The site on this XRE-family helix-turn-helix transcriptional regulator from Micrococcaceae posed a problem of mixed chemistry. Its helices presented small and branched aliphatic side chains close to lysines and an arginine, while a neighbouring loop offered polar backbone. An antibody Fv had to cover the hydrocarbon without stranding the polar groups around it.

The target sequence: MINETAQRVAKAIKKREGATVYGVAKETGIPRTTLIRKLAGGTDFTVYELARIAIALDVDPNSLLPKEFKTEHRSAA

The starting Fv: VH: EVKLVESGGGLVQPGGSLRLACATSGFTMSDFALSWVRQPPGKALEWLGFIRDEDKGYTTEYSASVKGRFTISRDNSQSSLYLQMNTLRAEDSATYYCAREHSALGRIFDYWGQGTLVTVSA VL: DIVMTQSPSSLAVSAGEKVTMNCKSSQSVLDKREESPALAWYQQKPGQSPKLLIYWGDLRLSGVPDRFTGSGSGTDFALTISSVQAEDLAVYYCKQHYRLSTFGGGTKLEIK

Predicted structure:
């Protein structure tokens, strides 16, 4: 089963020059083995893990969420 | 569901050419590097080369055994990977697999196709 | 080029026995930046495509039975099956991805 969030995190790591799974684990405080297993699609990331990863990679946290979280909401004009 | 399906195998004479295709589904192809691997009947797996993802500019690398004779390309709009094989030799006879590389854990092949058989004989 | 040498080339055991097969690389495959070996193990059952079992030396893919254990470091790696089952009949390949990719020659496991 493909984990869309895991793919987005993986892409963000690959895109950031110099980033490694080891470095992301160290910066986020997520245990390295936990990060690796989630990247391999074993279990989902928590919302707080995604927030920490986004900060570590200097990316918009919304870019790590599945498309279902990106539904536009009506603006109060 | 991630799926890879090879096609285009068959019988070809030495010196001939053949183009294999790998149809992909269930993932955004441009996010992944993809590899070709072959296996002669009764023999070991041999990695042939890969084509990188969009973020790495779709560049290619090849094993020494096929460099200069084989060309890997992709058409993301058709969700397809290709292997152009030229100047075929008897030792190129094998089952050819396409495989998907994990995008962050290195060149580990998490999904494989079923393979397509190429036979090069006079 | 990094040469991967597997031993033995074949073996036969009875169901329930423990087996260990070895994989040696011609140079270190340690990815120092990830502090992990760039090494995976694949299983290929008769008539089937290969499937990934172990990555980064000792990490088991989700869904792989825990009787499969990867070990080793640097240049010397092993795959151990703690209690062989009939369905484990296959050829097992190690593969490095430290520089391009290279498969080993395979170890064929037969069940007596």
């Amino acid at each position: 089963m493909i984990n869309e969030t895991a793919q987005r995190v993986a892409k963000a790591i690959k895109k950031r020059e110099g980033a490694t799974v080891y470095g992301v684990a160290k910066e986020t405080g997520i245990p390295r083995t936990t990060l690796i297993r989630k990247l391999a699609g074993g279990t989902d990331f928590t919302v707080y893990e995604l927030a920490r990863i986004a900060i570590a990679l200097d990316v918009d946290p919304n870019s790590l969420l599945p498309k279902e979280f990106k539904t536009e909401h009506r603006s109060a004009a | 569901e991630v799926k890879l399906v090879e096609s285009g195998g068959g019988l070809v004479q030495p010196g001939g050419s053949l183009r294999l295709a790998c149809a992909t589904s269930g993932f955004t192809m441009s996010d992944f590097a993809l590899s070709w691997v072959r296996q002669p009947p009764g023999k070991a797996l041999e990695w042939l080369g890969f084509i990188r993802d969009e973020d790495k500019g779709y560049t290619t690398e090849y094993s020494a055994s096929v460099k200069g004779r084989f060309t890997i390309s992709r058409d993301n709009s058709q969700s397809s990977l290709y292997l152009q094989m030229n100047t075929l030799r008897a030792e190129d006879s094998a089952t050819y697999y396409c495989a998907r590389e994990h995008s962050a854990l290195g060149r580990i092949f998490d999904y494989w196709g079923q393979g397509t058989l190429v036979t090069v004989s006079a | 080029d990094i040469v991967m040498t597997q031993s033995p080339s074949s073996l036969a055991v009875s169901a329930g026995e423990k087996v260990t097969m070895n994989c040696k690389s011609s140079q270190s495959v340690l990815d120092k930046r990830e502090e992990s070996p760039a090494l995976a193990w694949y299983q290929q059952k008769p008539g089937q495509s290969p499937k990934l079992l172990i990555y980064w030396g000792d990490l088991r893919l989700s869904g792989v039975p825990d009787r499969f254990t990867g070990s080793g470091s640097g240049t010397d790696f092993a795959l151990t099956i703690s209690s062989v089952q009939a369905e484990d009949l296959a050829v097992y390949y190690c593969k490095q991805h430290y520089r391009l990719s290279t498969f080993g020659g395979g170890t064929k496991l037969e069940i007596k």

All structures were predicted, and every binding outcome was computed from their interfaces rather than measured. Below, H: and L: mark the antibody's heavy and light chains, each numbered sequentially, and unprefixed residues belong to the target. Each variant was compared with its parent, the best design up to that point.

In the starting model, H:Asp31 and H:Asp53 formed salt bridges with Lys11 and Lys14. CDR-H3 lay over Ala10, Leu39 and Ala40, CDR-L1 hydrogen-bonded to Val21, Tyr22 and Arg32, and L:Tyr55, L:Trp56 and L:Leu59 gathered around Ile36.

The first variant combined H:F27Y, L:E34R, L:S36Y and L:Y55F, and its predicted binding was greatly weakened relative to the parent. No reliable complex emerged. L:Glu34 had accepted hydrogen bonds from the backbone of Val21 and Tyr22, a role arginine's side chain cannot fill, and L:Ser36 had bonded to Arg32. Either change could have unsettled CDR-L1.

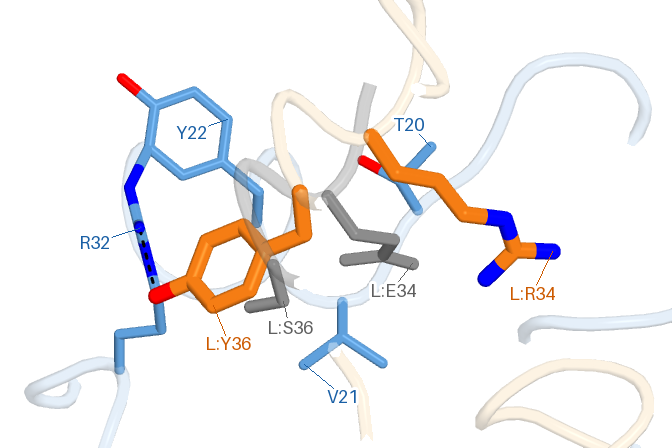
L:E34R and L:S36Y beside Thr20, Val21, Tyr22 and Arg32, with old side chains gray, new ones orange and target residues blue. The close-ups each come from a single predicted structure, whose polar contacts are dashed; the description keeps to bonds found in a majority of the models.

Against the same parent, H:A104V with L:R33K raised predicted affinity, and both were carried forward. In CDR-H3, alanine had reached only Ala10, whereas valine's extra methyl groups also met Ile13, plausibly burying more hydrocarbon. In CDR-L1, lysine gave up arginine's hydrogen bond to the Gly18 backbone and merely grazed Thr20 and Tyr22.

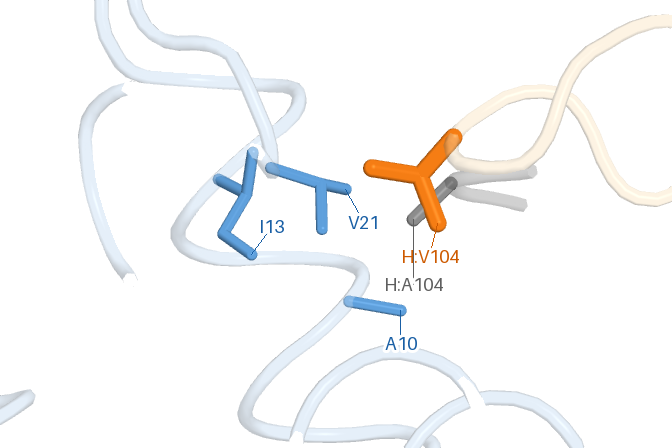
H:A104V with Ala10, Ile13 and Val21.

With H:M29F and the reversion H:V104A, computed binding moved downward. Position 29 in CDR-H1 stayed clear of the target, while alanine surrendered Ile13. L:Tyr55 gained Ala40, but the result suggested that valine's longer reach had been useful.

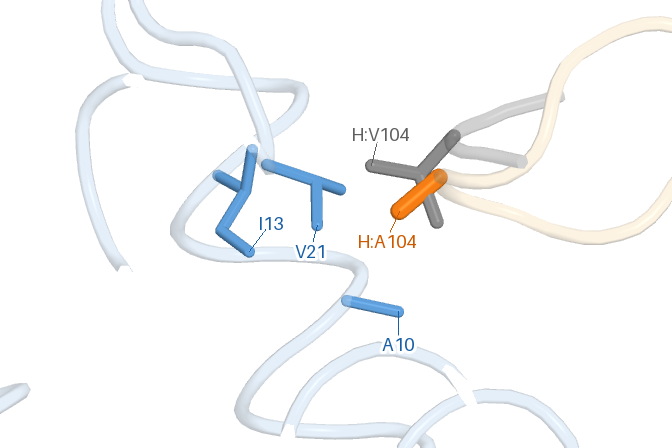
H:V104A with Ala10, Ile13 and Val21.

For H:D31N with L:Y55S, the prediction was much weaker binding, with no dependable placement of the Fv. Asparagine removed the charge that had paired with Lys11, and serine removed a framework ring from beside Ile36. Their effects could not be separated.

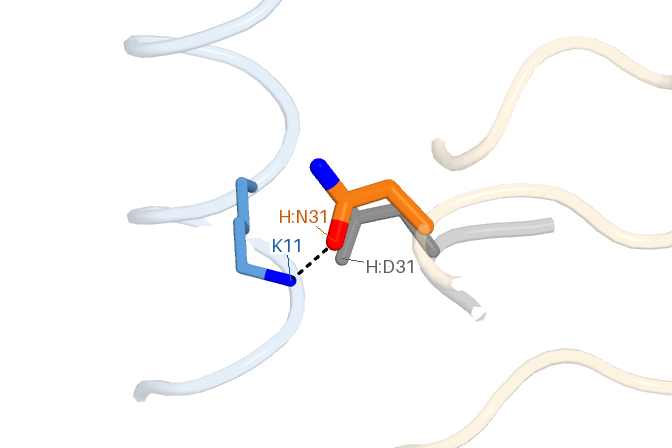
H:D31N beside Lys11.

Taking the parent as baseline, H:F32Y, H:H102Y, H:R107N and L:E35Q increased modelled affinity, and all were retained. H:Tyr102 preserved histidine's hydrogen bond to the Leu39 backbone and added contact with Ala10 and Leu39, as suits a larger ring with a polar tip. H:Tyr32 brushed Gln7, H:Asn107 made no lasting contact, and L:Gln35 stayed against Tyr22 without glutamate's hydrogen bond. Elsewhere, H:Lys56 bonded to the Lys14 backbone. Position 102 offered the clearest explanation, though it was not isolated.

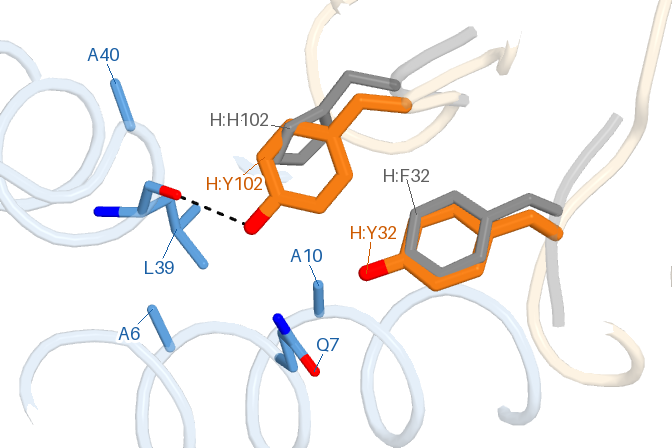
H:H102Y and H:F32Y with Ala6, Gln7, Ala10, Leu39 and Ala40.

H:D31E and L:E34H sent predicted binding steeply downward, leaving no trustworthy structure. Glutamate kept the charge facing Lys11, albeit on a longer arm. Histidine was the more drastic substitution, since an imidazole would struggle to reproduce a carboxylate's bonds to the Val21 and Tyr22 backbone.

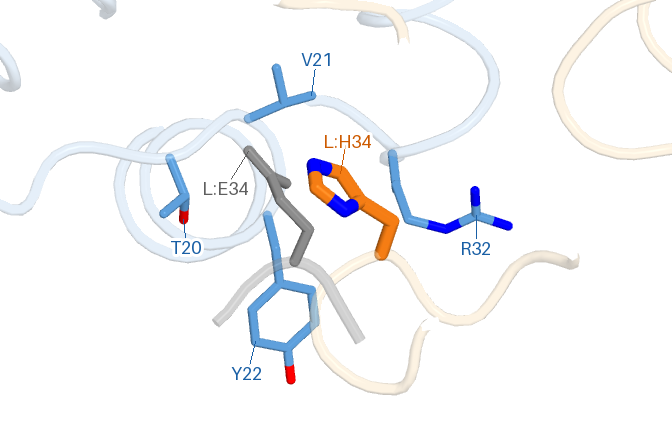
L:E34H with Thr20, Val21, Tyr22 and Arg32.

The combination of H:D31F, H:D55Q, L:E34F and L:Q35W was also predicted to bind far less well than the parent, and its orientation was unresolved. Phenylalanines could supply neither the Lys11 salt bridge nor the hydrogen bonds to the Val21 and Tyr22 backbone. The other mutations neutralized an acid beside Lys15 and added bulk at Tyr22.

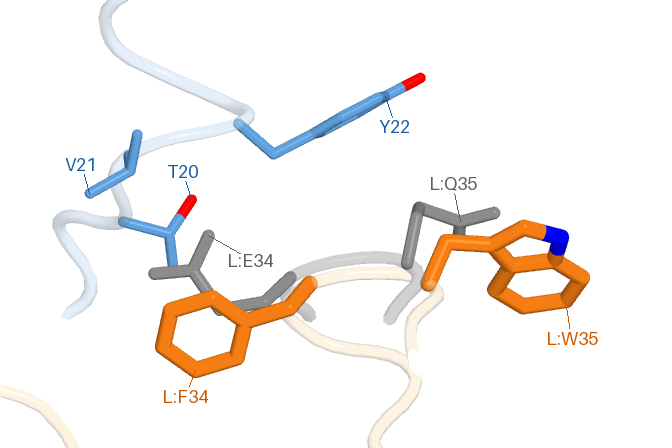
L:E34F and L:Q35W near Thr20, Val21 and Tyr22, with the variant laid onto the parent's pose.

Paired with L:L59P, H:D31E lowered expected affinity. Glutamate maintained the Lys11 salt bridge, but the backbone of residue 31 no longer bonded to Lys14, and H:Lys56 also lost its bond there. Proline still touched Ile36, and new hydrogen bonds to Gln7 and Arg32 did not rescue the design. The surviving complex suggested that L:E34H had contributed to the earlier, larger loss.

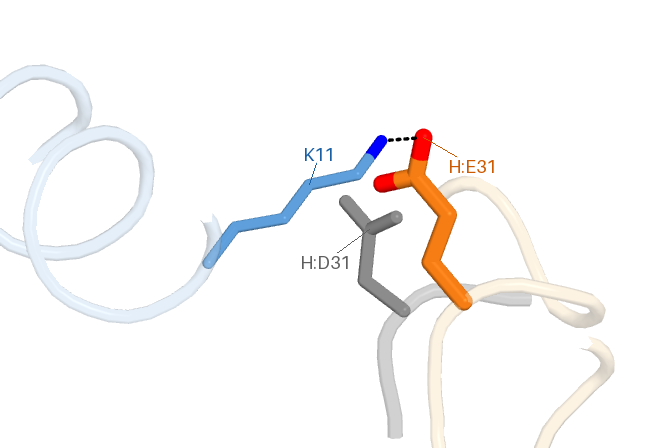
H:D31E beside Lys11.

For H:D31Q with L:W56I, the computed direction was downward. Neutral glutamine only skimmed Gln7, Lys11 and Lys14, with no salt bridge. In CDR-L2, isoleucine left Val21 and scarcely reached Ile36, both of which the broad indole had covered. CDR-H3 picked up Val21 but lost some contact with Ala10 and Leu39.

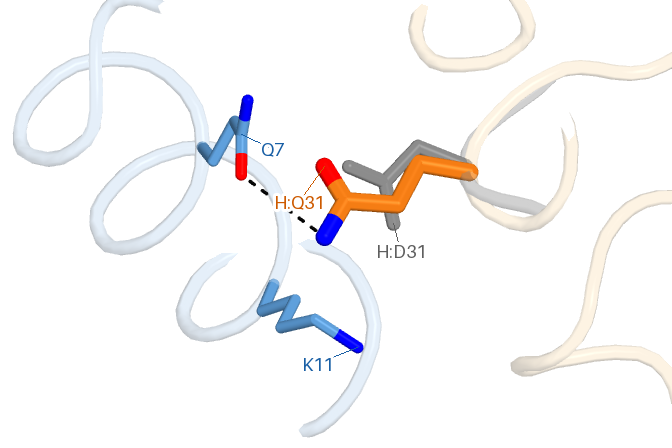
H:D31Q near Gln7 and Lys11, with the parent laid onto the variant's pose.

H:L105I with L:Y55M weakened predicted binding relative to the parent. Methionine retained contact with Ile36, but isoleucine withdrew from Leu39 and Ala40 and only edged up to Ile36. Because the isomers differ in where they branch, shape seemed to matter here as well as hydrophobicity.

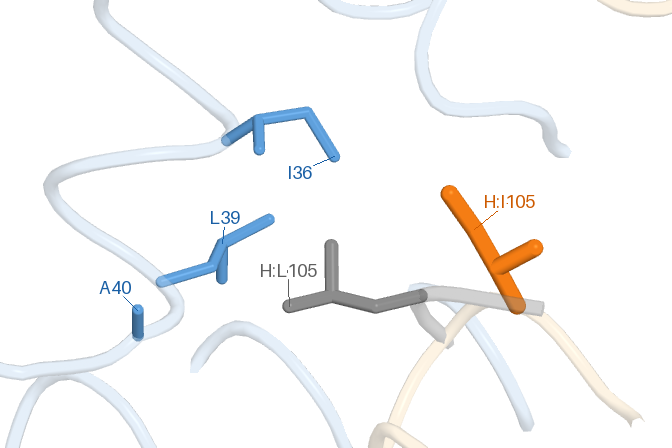
H:L105I with Ile36, Leu39 and Ala40.

From the same baseline, H:L105Y, L:S36D, L:W56Q and L:L59G cut modelled affinity sharply, and no convincing complex formed. Aspartate might have suited Arg32, but the accompanying mutations added polarity or removed hydrocarbon over Val21, Ile36, Leu39 and Ala40, probably eroding the nonpolar contact.

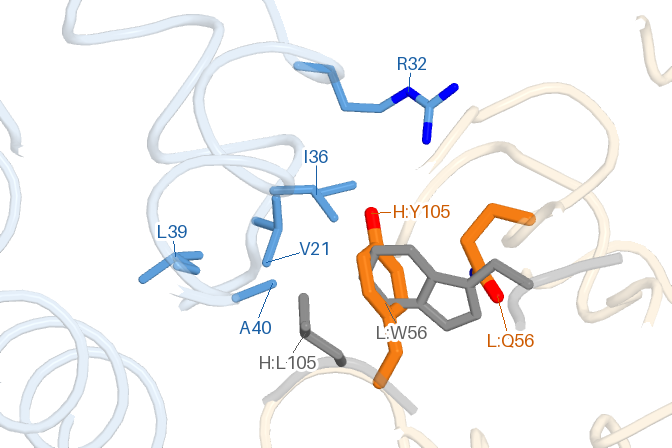
H:L105Y and L:W56Q with Val21, Arg32, Ile36, Leu39 and Ala40.

H:Y102F, H:S103D, H:L105S and L:Y55R drove predicted binding far downward. Without the hydroxyl, H:Phe102 lost the Leu39 hydrogen bond and shifted from Ala10 to Ala40. H:Ser105 made no lasting contact, and H:Asp103 hardly engaged Lys14. L:Arg55 still lay against Ile36, but its neighbour L:Trp56 came away from both Val21 and Ile36.

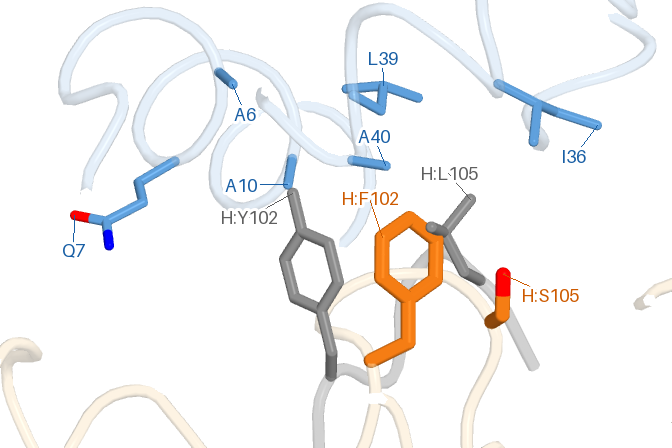
H:Y102F and H:L105S with Ala6, Gln7, Ala10, Ile36, Leu39 and Ala40.

The variant bearing H:V104T and L:L59R was predicted to be much weaker than its parent and could not be placed with assurance. Threonine kept valine's shape but brought a hydroxyl to Ala10 and Ile13, while arginine brought a charge to Ile36. Both could have incurred a desolvation cost with no polar partner to repay it.

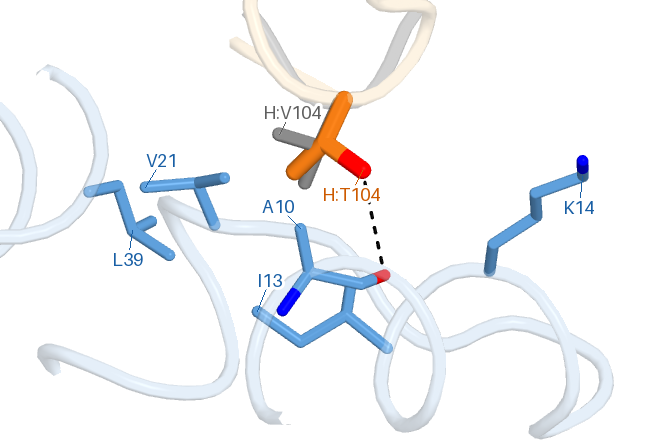
H:V104T with Ala10, Ile13, Lys14, Val21 and Leu39.

Measured against the parent's prediction, H:Y102F, H:S103D, L:K33G and L:Y55G reduced affinity. This time H:Asp103 formed a salt bridge with Lys14, and the L:Gly33 backbone bonded to Thr20. However, H:Phe102 again lacked the Leu39 hydrogen bond, L:Gly55 abandoned Ile36, and L:Arg60 came close to the like-charged Arg37. These costs apparently outweighed the added ion pair.

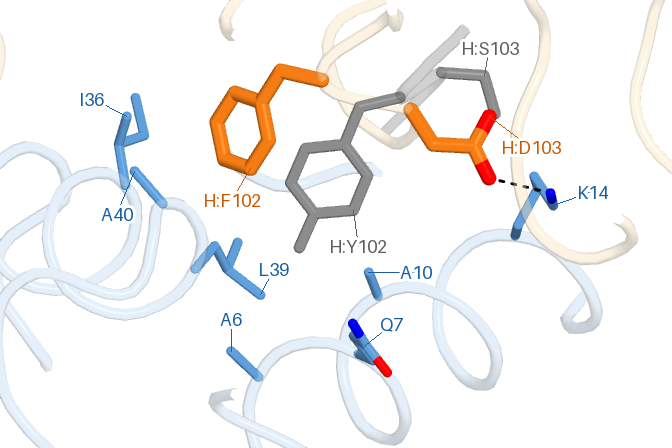
H:Y102F and H:S103D with Ala6, Gln7, Ala10, Lys14, Ile36, Leu39 and Ala40.

With H:Y102I, H:V104Y, L:E34I and L:W56V, computed binding declined. H:Tyr104 spread across Ala10, Ile13, Lys14 and Val21, so a ring could be accommodated there. Yet H:Ile102 reached only Ala40, L:Val56 lost Val21, and L:Ile34 forfeited the bonds to the Val21 and Tyr22 backbone, although its own backbone bonded to Arg32. Broader coverage at one position seemingly could not offset those losses.

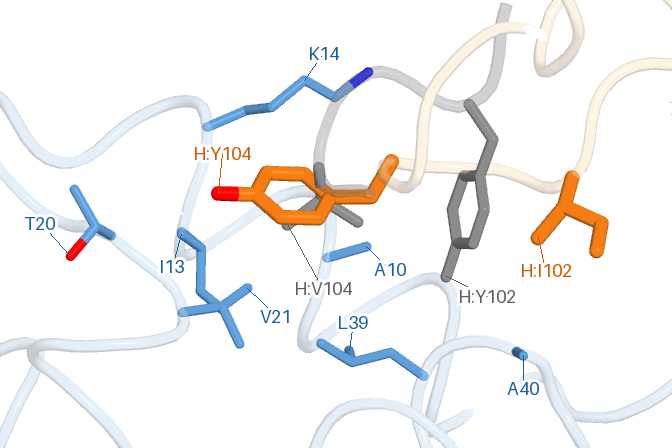
H:V104Y and H:Y102I with Ala10, Ile13, Lys14, Thr20, Val21, Leu39 and Ala40.

H:K56R with L:S101H improved predicted binding, and this variant became the parent. In CDR-H2, arginine kept lysine's hydrogen bond to the Lys14 backbone and also rested against that residue, as its longer side chain and flat guanidinium would allow. H:Leu105 gained Ile36. Position 101 in CDR-L3 stayed off the target, making arginine the likelier contributor.

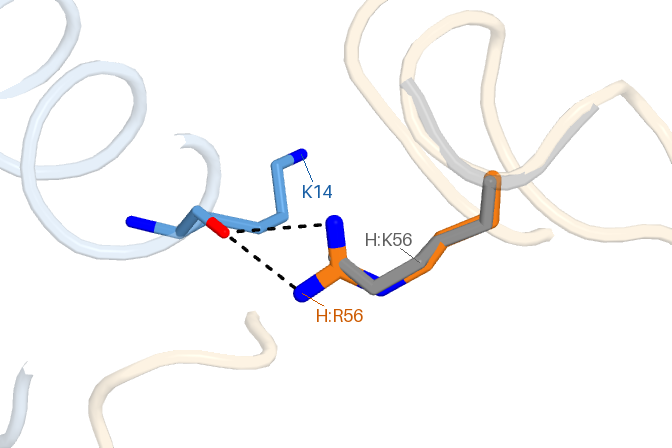
H:K56R beside Lys14.

Against this new baseline, H:Y32G, H:D53W, H:L105F and L:K33H lowered expected affinity greatly. H:Phe105 preserved leucine's contacts with Ile36, Leu39 and Ala40, and L:His33 remained peripheral. The more evident damage lay elsewhere: H:Trp53 lost both contact and salt bridge with Lys14, H:Asp31 and H:Val104 also released that lysine, and H:Gly32 left Gln7.

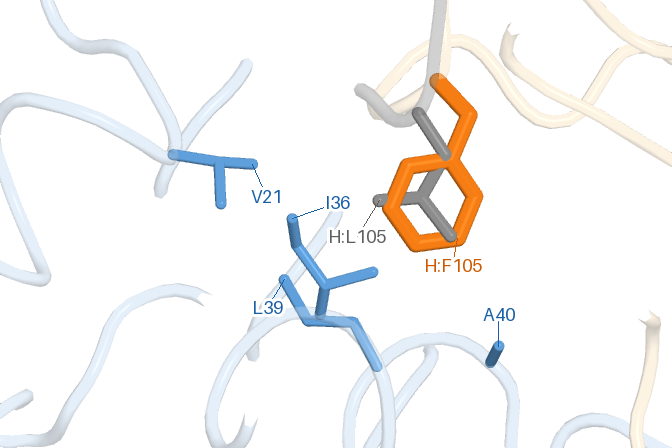
H:L105F with Val21, Ile36, Leu39 and Ala40.

For H:R56K with H:Y102N, predicted binding fell steeply. Neither new side chain held the target, H:Asp53 loosened against Lys14, and H:Val104 and H:Leu105 lost Ile13 and Ile36, respectively. Lysine at position 56 had served in earlier parents, which cast suspicion on asparagine, probably too short to span Ala10 and reach the Leu39 backbone.

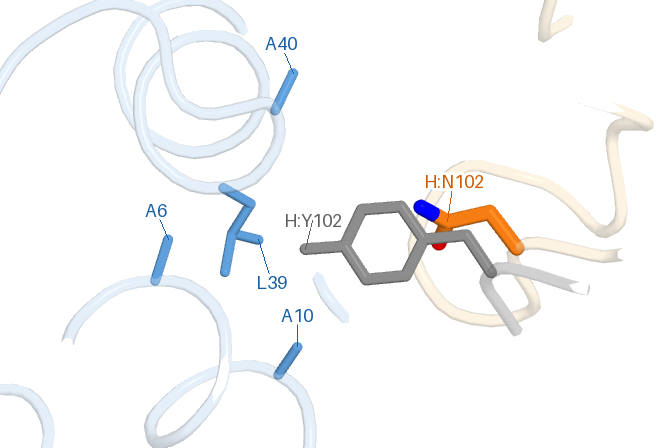
H:Y102N with Ala6, Ala10, Leu39 and Ala40.

The best design overall carried H:F32Y, H:K56R, H:H102Y, H:A104V, H:R107N, L:R33K, L:E35Q and L:S101H. It was predicted to bind far better than the starting Fv, although its modelled interface was only moderately certain.

Its sequence: VH: EVKLVESGGGLVQPGGSLRLACATSGFTMSDYALSWVRQPPGKALEWLGFIRDEDRGYTTEYSASVKGRFTISRDNSQSSLYLQMNTLRAEDSATYYCAREYSVLGNIFDYWGQGTLVTVSA VL: DIVMTQSPSSLAVSAGEKVTMNCKSSQSVLDKKEQSPALAWYQQKPGQSPKLLIYWGDLRLSGVPDRFTGSGSGTDFALTISSVQAEDLAVYYCKQHYRLHTFGGGTKLEIK

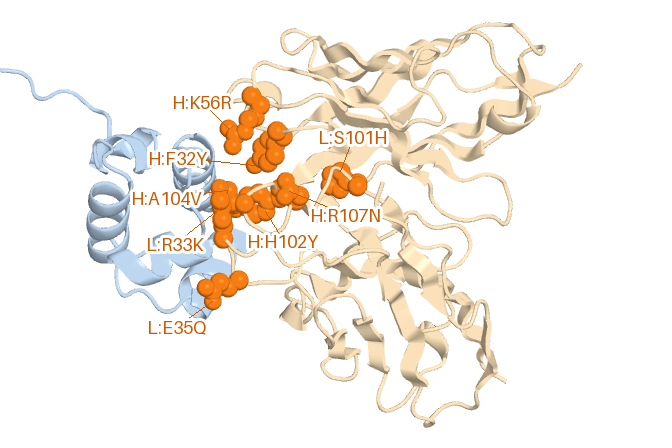
The final complex, with the target pale blue, the Fv pale orange and side chains that differ from the start shown as orange spheres.

Since mutations always came in groups, the preferences of individual positions remained inferences. Over the target's hydrocarbon, the predictions favored a CDR-H3 with H:Tyr102 covering Ala10 and bonding to the Leu39 backbone, a nonpolar H:Val104 reaching Ile13, and H:Leu105 spanning Ile36, Leu39 and Ala40. The light chain completed that cover with the broad ring of L:Trp56 over Val21 and Ile36, flanked by L:Tyr55 and L:Leu59.

Around this patch, the predictions favored specific polar partners: H:Asp31 for Lys11, H:Asp53 for Lys14, H:Arg56 for the Lys14 backbone, the L:Glu34 carboxylate for the Val21 and Tyr22 backbone, and L:Ser36 for Arg32. They disfavored variants that replaced those acids, took the hydrogen-bonding ring from position 102, or made the hydrophobic cover smaller or more polar. The modelled gains came with modest enlargements that added contact while keeping the main hydrogen bonds and salt bridges in place.